# Fitting an antibody to a helix rich in alanine and methionine

Alanine gives an antibody little to hold: a methyl group, with no charge and no side-chain hydrogen bond. This site on a DUF465 domain-containing protein from Mesorhizobium presented a helical face rich in alanine and methionine, a short loop, and a few polar residues around the edges. What chemistry would suit it?

Target: MSDQDQTEIRLEFAKLKQEHADFDAAINAMIAMACDPLQIQRMKKKKLVIKDRLAKLEDRMIPDIIA

Starting antibody Fv: VH: EVQLVESGPGLVQPSQSLSITCTVSGFSLSREPIHWVRQSPGKGLEWLGVILPISITYYNAAFISRLSITKDNSKSQVFFKMNSLQPNDTAVYYCDRFDTFTYGMDYWGQGTLVTVSA VL: DVLMTQSPLSLPVSLGDQASISCRSSQTLLTEYGNNVLEWYLQKPGQSPKLLIYKASNRAYGVPDRFSGSGSGTDFTLKISRVEAEDLGVYYCFQSFSGQATFGGGTKLEIK

Modelled complex:
Amino acid sequence: MSDQDQTEIRLEFAKLKQEHADFDAAINAMIAMACDPLQIQRMKKKKLVIKDRLAKLEDRMIPDIIA
Amino acid sequence: EVQLVESGPGLVQPSQSLSITCTVSGFSLSREPIHWVRQSPGKGLEWLGVILPISITYYNAAFISRLSITKDNSKSQVFFKMNSLQPNDTAVYYCDRFDTFTYGMDYWGQGTLVTVSA
Amino acid sequence: DVLMTQSPLSLPVSLGDQASISCRSSQTLLTEYGNNVLEWYLQKPGQSPKLLIYKASNRAYGVPDRFSGSGSGTDFTLKISRVEAEDLGVYYCFQSFSGQATFGGGTKLEIK
């Protein structure tokens, strides 16, 4: 696996990690406002899909001594 | 320190659109909801809407046909647009941060006065 | 829509008096997590509103302990044990239940 492939994987991982955190913040806000439970559940499912993709990307990453 | 600053046009003609920019600092706009509230002269507070993380929005039903709230997280800016203004839309308009940990609007902008000509 | 009713609309007091402000909602604000989604705000003359109480009974940072919130479900009370000059202004209750938020009509705390 090339250095460019590892760079691309790390970039996508960082983007998805931010997206996961943003969904988590959105879910917390919806809970704090007691929004519709079905809407909250749909958001939780989307967050889970992002988490599964993060796990697959993490399996492809070569450990970085700086990180 | 957390700050919110509203920037609006001051004076608007009847039937025109209102655009206000809320510029935030001291926190991440991607993680905290931003509420919009107005106060007509000598009157109480009126909730207008909220933009949540990932740009989920809720609007006061009375305004939903003419109100749009958007944001640009990279610029730390929230954009408020309301169409078809009339004189009774004259008010001070506030943006404020909702803290999902404490469940409260803990930081408010100083507000911007918008006057709609009679 | 959740209707929020505050009383009284005007509350004249002498400095040092106890003050009590009522807020009633048209539906329960108690969530399944045991929290009441009810806040109290004070707007002093010429200022933006400031958060006093969140989750019905918790004082926000920097709020003196002479302020206390109580109640659950549909009936809520804000009490000020000894009114000071800096407490004068308009008090609002607020709820954001079900993604639709409403303010109460306000209670003006003023000197007799």

All structures and outcomes here were computed from predicted complexes, not measured. H: and L: mark the antibody's heavy and light chains, each numbered sequentially, and unprefixed residues belong to the target. Each mutant was compared with the parent, the best design up to that point.

## The target's loop and its neighbours

The first mutant combined H:S55D, H:Y103H and L:S98N. H:S55 had no lasting target contact, H:Y103 lay against A32, and L:S98 made backbone hydrogen bonds with M33 and A34. Predicted affinity was higher, and this became the parent. H:H103 still covered A32, L:N98 kept the A34 bond, and H:D55 stayed clear, so the contacts left the gain unexplained.

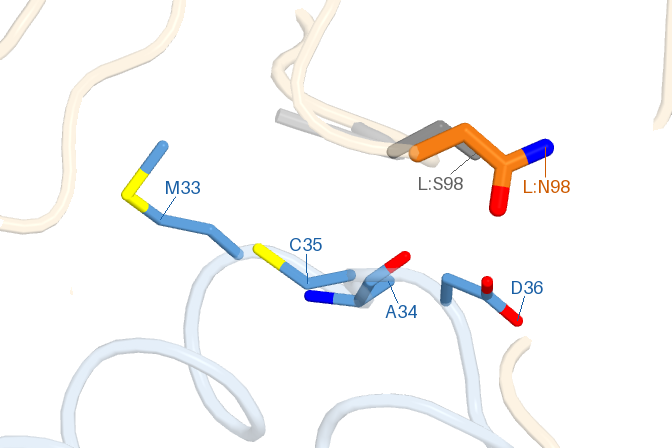
L:S98N beside M33, A34 and C35, with the old side chain gray, the new one orange and target residues blue. In every panel, a dashed line is a polar contact in that particular model; the discussion ignores those that don't recur across predictions.

L:Y33R and L:V37T replaced residues resting on I31 and A34, respectively. The pair was predicted to be harmless, but the parent stayed. Arginine still reached I31, though near the like charge of K44, while threonine only grazed the target. A new bond from L:N98 to the D36 backbone may have compensated.

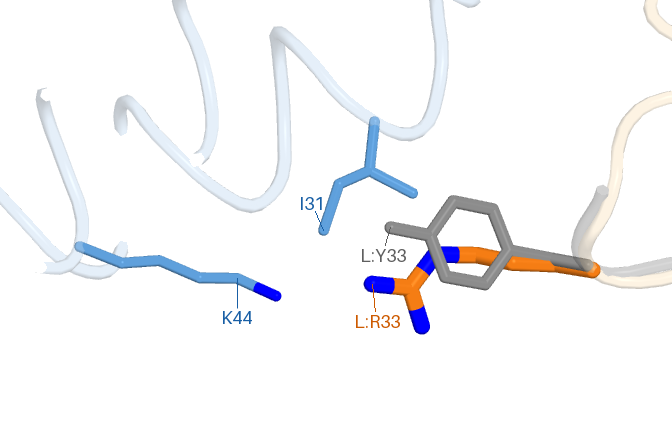
L:Y33R with I31 and K44.

## The heavy chain along the helix

Next came H:S30Y, H:R31T, H:V50D and H:Y58L. H:R31 had touched A21 and formed a salt bridge with D22, while H:Y58 met C35 and hydrogen-bonded to Q39. The other two made only glancing contact. This mutant ranked worse. All four replacements merely brushed the target, and losing both polar links plausibly contributed.

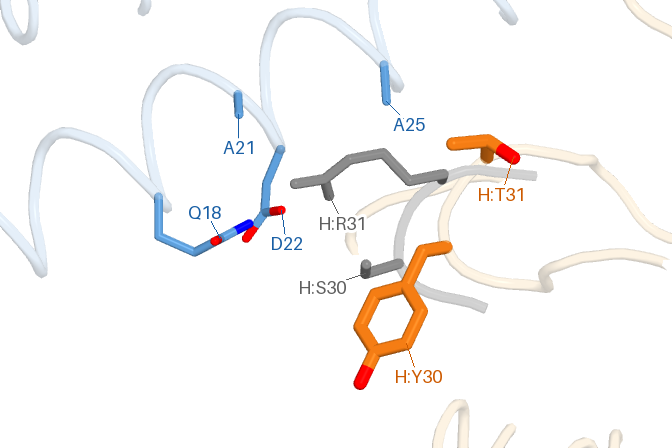
H:R31T and H:S30Y near A21, D22 and A25.

H:P33D and H:P53R exchanged prolines that sat on A29 and on A25 and A26, respectively. Predicted affinity was far lower, and no reliable complex emerged. Charged groups probably fared badly against alanine methyls, which cannot replace the water a charge sheds. Removing prolines might also have loosened the loops.

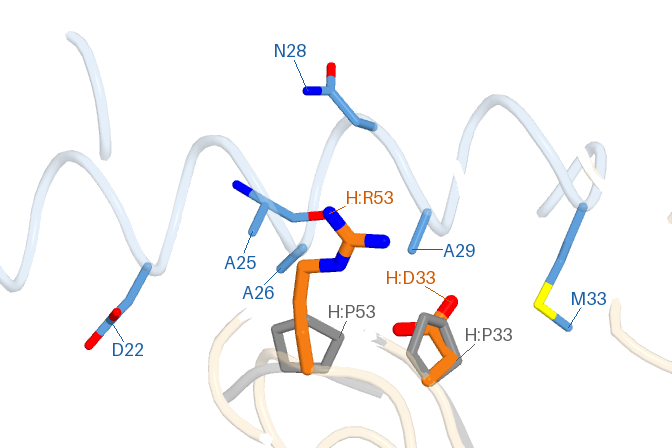
H:P53R and H:P33D overlaid on the parent's pose near A25, A26 and A29.

Another mutant carried H:R31K, H:I54W, H:H103E and L:G99W. These altered the D22 salt bridge, an isoleucine nestled among D22, F23, A26 and M43, the histidine on A32, and a glycine skimming the target's loop. It ranked far worse, with no dependable binding geometry. The bulky tryptophans may have crowded the interface, but no single mutation could be blamed.

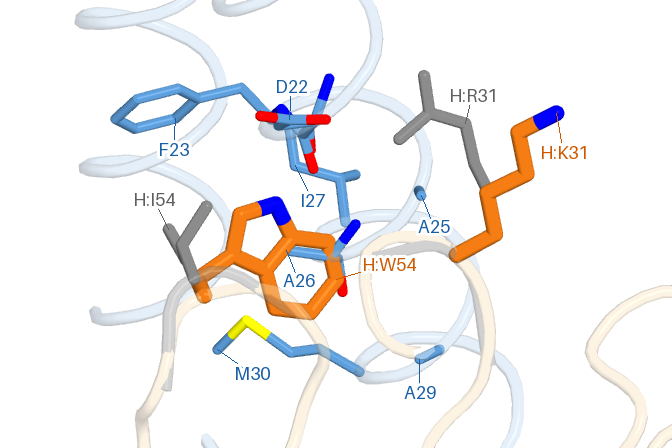
H:I54W and H:R31K overlaid on the parent's pose near D22, F23 and A26.

H:R31S and H:Y58I revisited the partners of D22 and Q39. Together they were predicted to weaken binding. Serine just reached A25, and isoleucine skimmed M33 and C35. Again both polar links vanished together, so their contributions could not be separated.

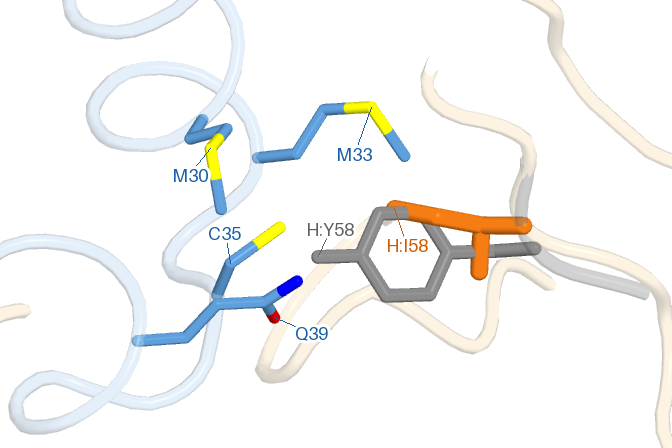
H:Y58I with M33, C35 and Q39.

## Around M33 and the flanking patches

L:E32Q changed a residue without steady contact, and L:S96T one that brushed A32 and M33. The result was a better predicted binder and the new parent. Threonine packed against M33 and hydrogen-bonded to its backbone, while L:N98 bonded to the D36 backbone. Threonine's added methyl plausibly improved the fit, though removing the glutamate's charge could also have helped.

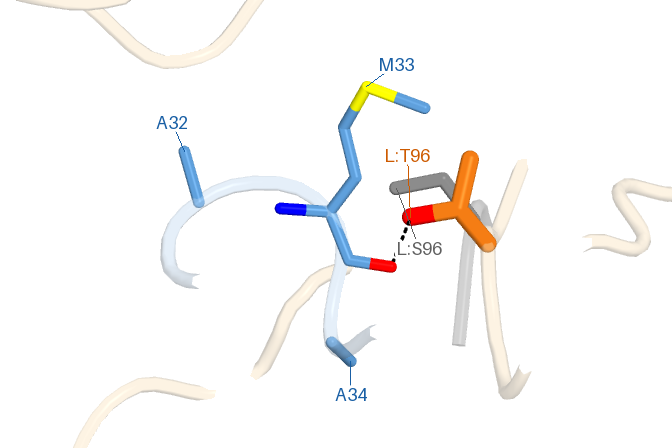
L:S96T beside A32, M33 and A34.

H:I54Q, H:Y58Q, L:T96A and L:N98E changed the residues facing the F23 patch, Q39, M33 and the loop backbone, respectively. Predicted affinity fell sharply. H:Q54 packed only on F23, the other replacements made faint contact, and their predecessors' hydrogen bonds disappeared. The combined loss of nonpolar packing and backbone anchoring probably outweighed a new bond from L:G99 to M33.

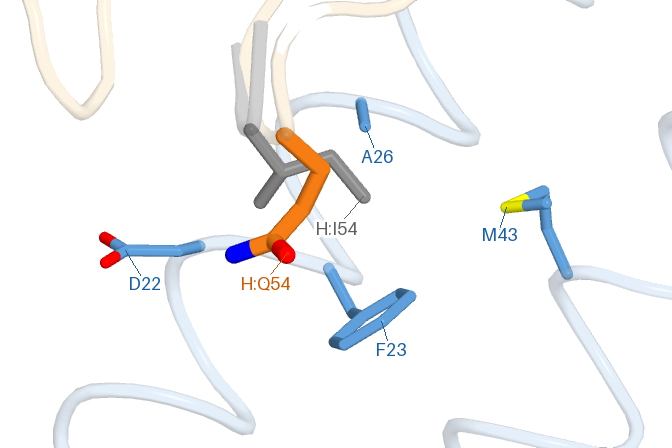
H:I54Q among D22, F23, A26 and M43.

L:V37M and L:F97I swapped residues lying loosely beside the stretch from A32 to A34. This pair was predicted to be harmful. Neither new side chain packed firmly, and both the H:R31 salt bridge and the L:N98 bond to D36 were lost, suggesting a shift in the overall fit.

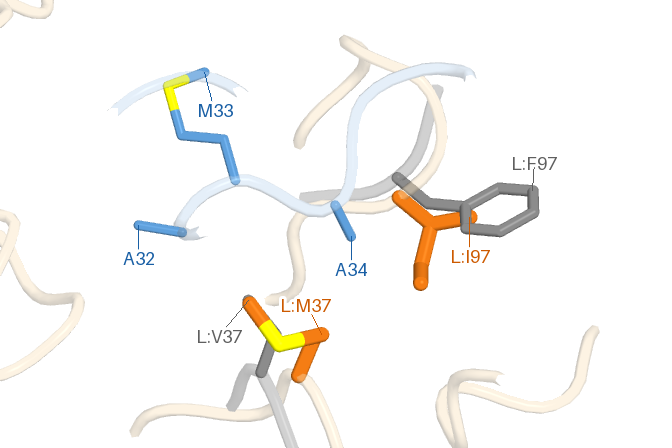
L:V37M and L:F97I near A32, M33 and A34.

H:S30T, H:P53A, H:Y58W and H:F98Y were then tried together. The serine had grazed D22, the proline covered A25 and A26, the tyrosine met C35 and Q39, and the phenylalanine covered A32 and M33. The mutant was a poorer predicted binder. Tryptophan spread over M30, M33 and C35, but H:A53 lost A25, and the hydrogen bonds to Q39 and from L:T96 to M33 disappeared. Extra aromatic surface apparently did not repay those losses.

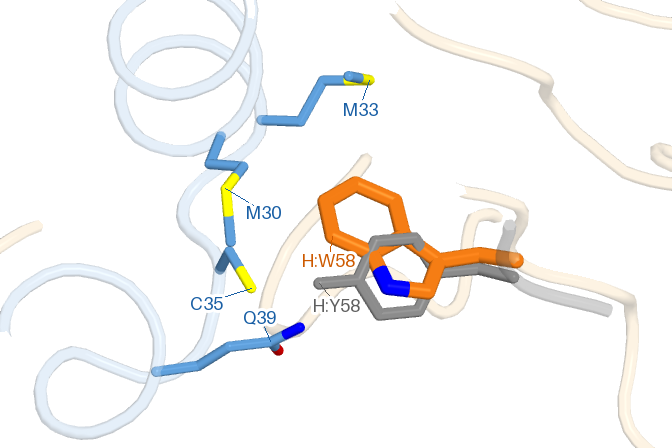
H:Y58W with M30, M33, C35 and Q39.

L:V37L, L:T96H and L:N98I replaced a lightly touching valine and the residues bonded to the backbone at M33, A34 and D36. Predicted affinity was lower. Leucine gained packing on A34, but histidine and isoleucine made only marginal contact, without those bonds. The loop seemed to suit smaller polar partners.

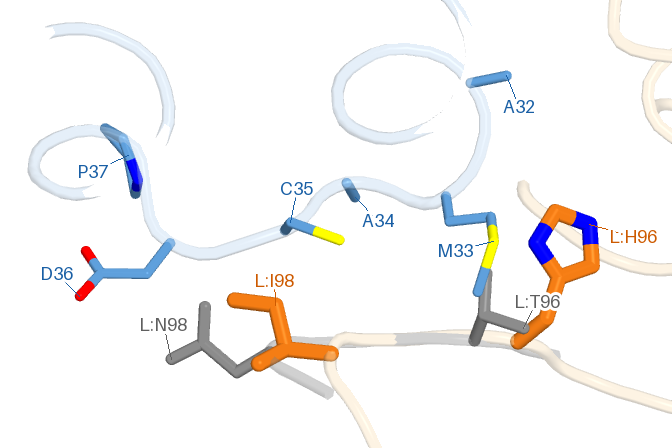
L:N98I and L:T96H along the stretch from A32 to P37.

## The nonpolar face from F23 to A34

H:I54L and H:F98L altered the residues on the F23 patch and on A32 and M33, joined by the loosely contacting pair seen earlier, L:V37M and L:F97I. The set was predicted to strengthen binding and became the parent. The leucines kept their partners except M43, and L:M37 settled on A32. H:P53 gained A29, H:H103 gained I31 and L:Q32 reached P37, although L:T96 lost its backbone bond. Since the light-chain pair had ranked worse alone, the leucines probably helped, either directly or by accommodating that pair.

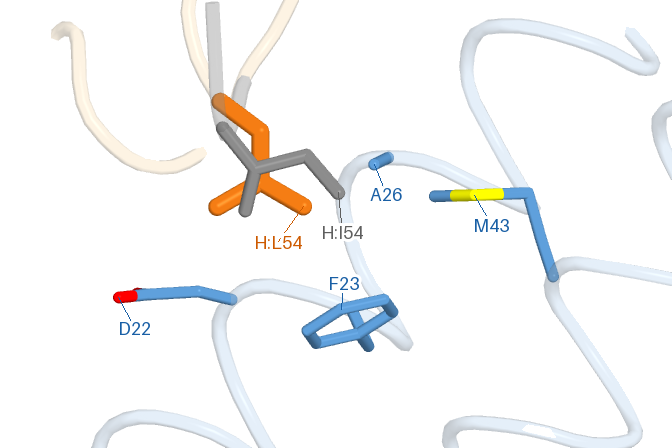
H:I54L among D22, F23, A26 and M43.

H:P33E, H:L54R, H:L98I and L:Y33W changed residues covering A29, the F23 patch, A32 with M33, and I31, respectively. The mutant ranked far worse and could not be placed confidently on the target. Driving charges into nonpolar contacts was a likely cause.

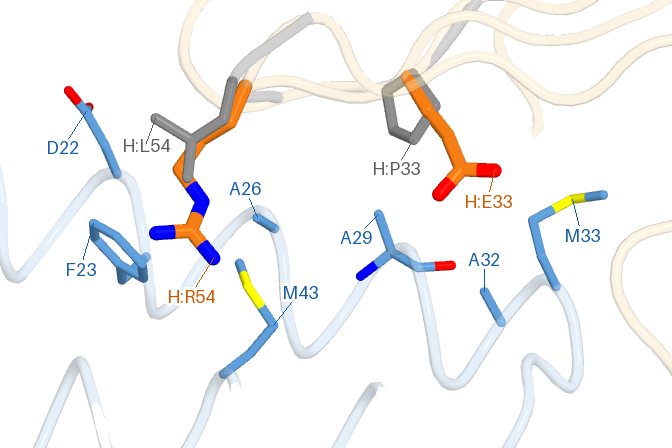
H:L54R and H:P33E overlaid on the parent's pose near F23, A26 and A29.

With H:P33V, H:P53E, H:I56E and L:T31N, both alanine-facing prolines changed, along with residues grazing M30 and A34, respectively. Predicted affinity was much lower, again without a trustworthy pose. The glutamates would have faced nonpolar surface near the acidic D22, which may explain the drop, as could the loss of the prolines' shape.

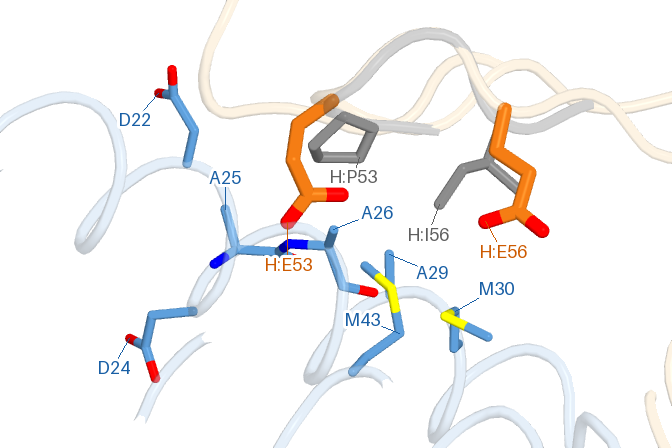
H:P53E and H:I56E overlaid on the parent's pose near D22, A26 and M30.

## The edges near C35, I31 and D22

H:Y58I, H:T100I, L:I97V and L:G99A followed. The tyrosine now packed only on C35, the threonine on N28 and A29, L:I97 brushed the loop, and the glycine bonded to the M33 backbone. Predicted affinity was essentially unchanged, so the parent remained. H:I58 met M33, and L:A99 added C35 packing and an A34 backbone bond. Lost packing on A29 may have cancelled these gains.

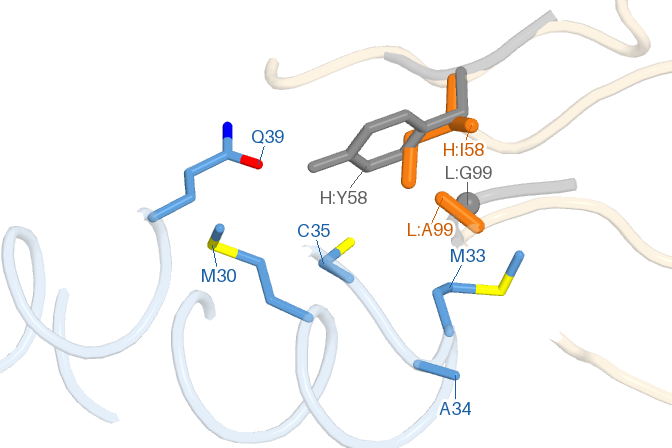
L:G99A and H:Y58I near M33, A34 and C35.

H:Y58N and H:H103F replaced the rings on C35 and on I31 and A32. The mutant ranked about level and was not kept. Phenylalanine preserved histidine's contacts, while asparagine only skimmed M33 and C35. The tyrosine thus looked dispensable in this parent, hinting that losing H:R31 had mattered more in the earlier mutants that changed both.

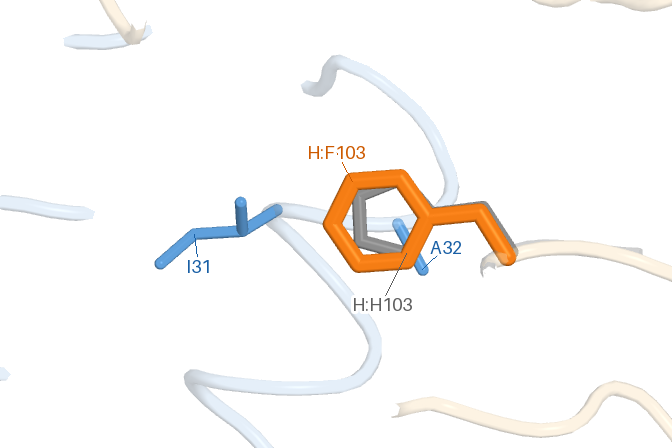
H:H103F against I31 and A32.

H:L54D and H:H103S changed the leucine on D22, F23 and A26 and the histidine on I31 and A32. They were predicted to weaken binding. Aspartate retained only A26, and serine only A32. Both probably covered too little nonpolar surface, and aspartate may also have been repelled by D22.

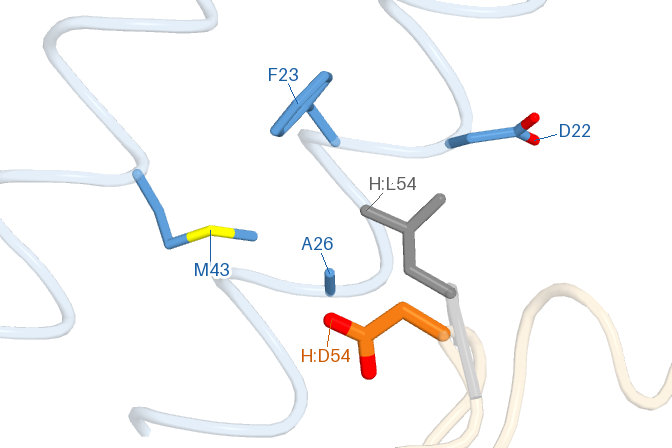
H:L54D among D22, F23, A26 and M43.

## What the target asked of a binder

The best design was the parent formed by adding H:I54L, H:F98L, L:V37M and L:F97I to the previously retained H:S55D, H:Y103H, L:S98N, L:E32Q and L:S96T. It ranked far better than the start, with a confidently predicted interface.

Final Fv: VH: EVQLVESGPGLVQPSQSLSITCTVSGFSLSREPIHWVRQSPGKGLEWLGVILPLDITYYNAAFISRLSITKDNSKSQVFFKMNSLQPNDTAVYYCDRLDTFTHGMDYWGQGTLVTVSA VL: DVLMTQSPLSLPVSLGDQASISCRSSQTLLTQYGNNMLEWYLQKPGQSPKLLIYKASNRAYGVPDRFSGSGSGTDFTLKISRVEAEDLGVYYCFQTINGQATFGGGTKLEIK

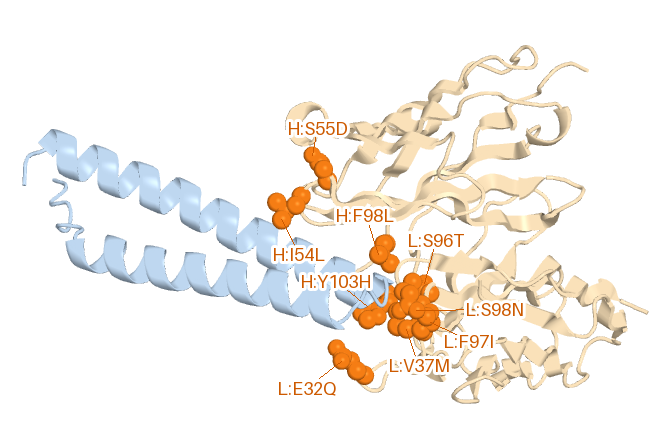
The whole final complex, with the target pale blue, the binder pale orange and side chains changed from the start as orange spheres.

Mutations always came in groups, so preferences at single positions remained inferences. The predictions favored compact nonpolar cover for the helix: prolines at H:33 and H:53 over A25, A26 and A29, leucine at H:54 against F23, and leucine at H:98 over A32 and M33. A ring at H:103, histidine or phenylalanine, suited I31 and A32.

At the margins, they favored arginine at H:31 for the D22 salt bridge, threonine at L:96 against M33, and asparagine at L:98 with glycine or alanine at L:99 for backbone bonds to M33 and A34. H:58 appeared more forgiving. The changes to avoid, by these predictions, were charges at H:33, H:53 or H:54, loss of the D22 salt bridge, and bulkier side chains at L:96 or L:99 that could crowd the target's loop.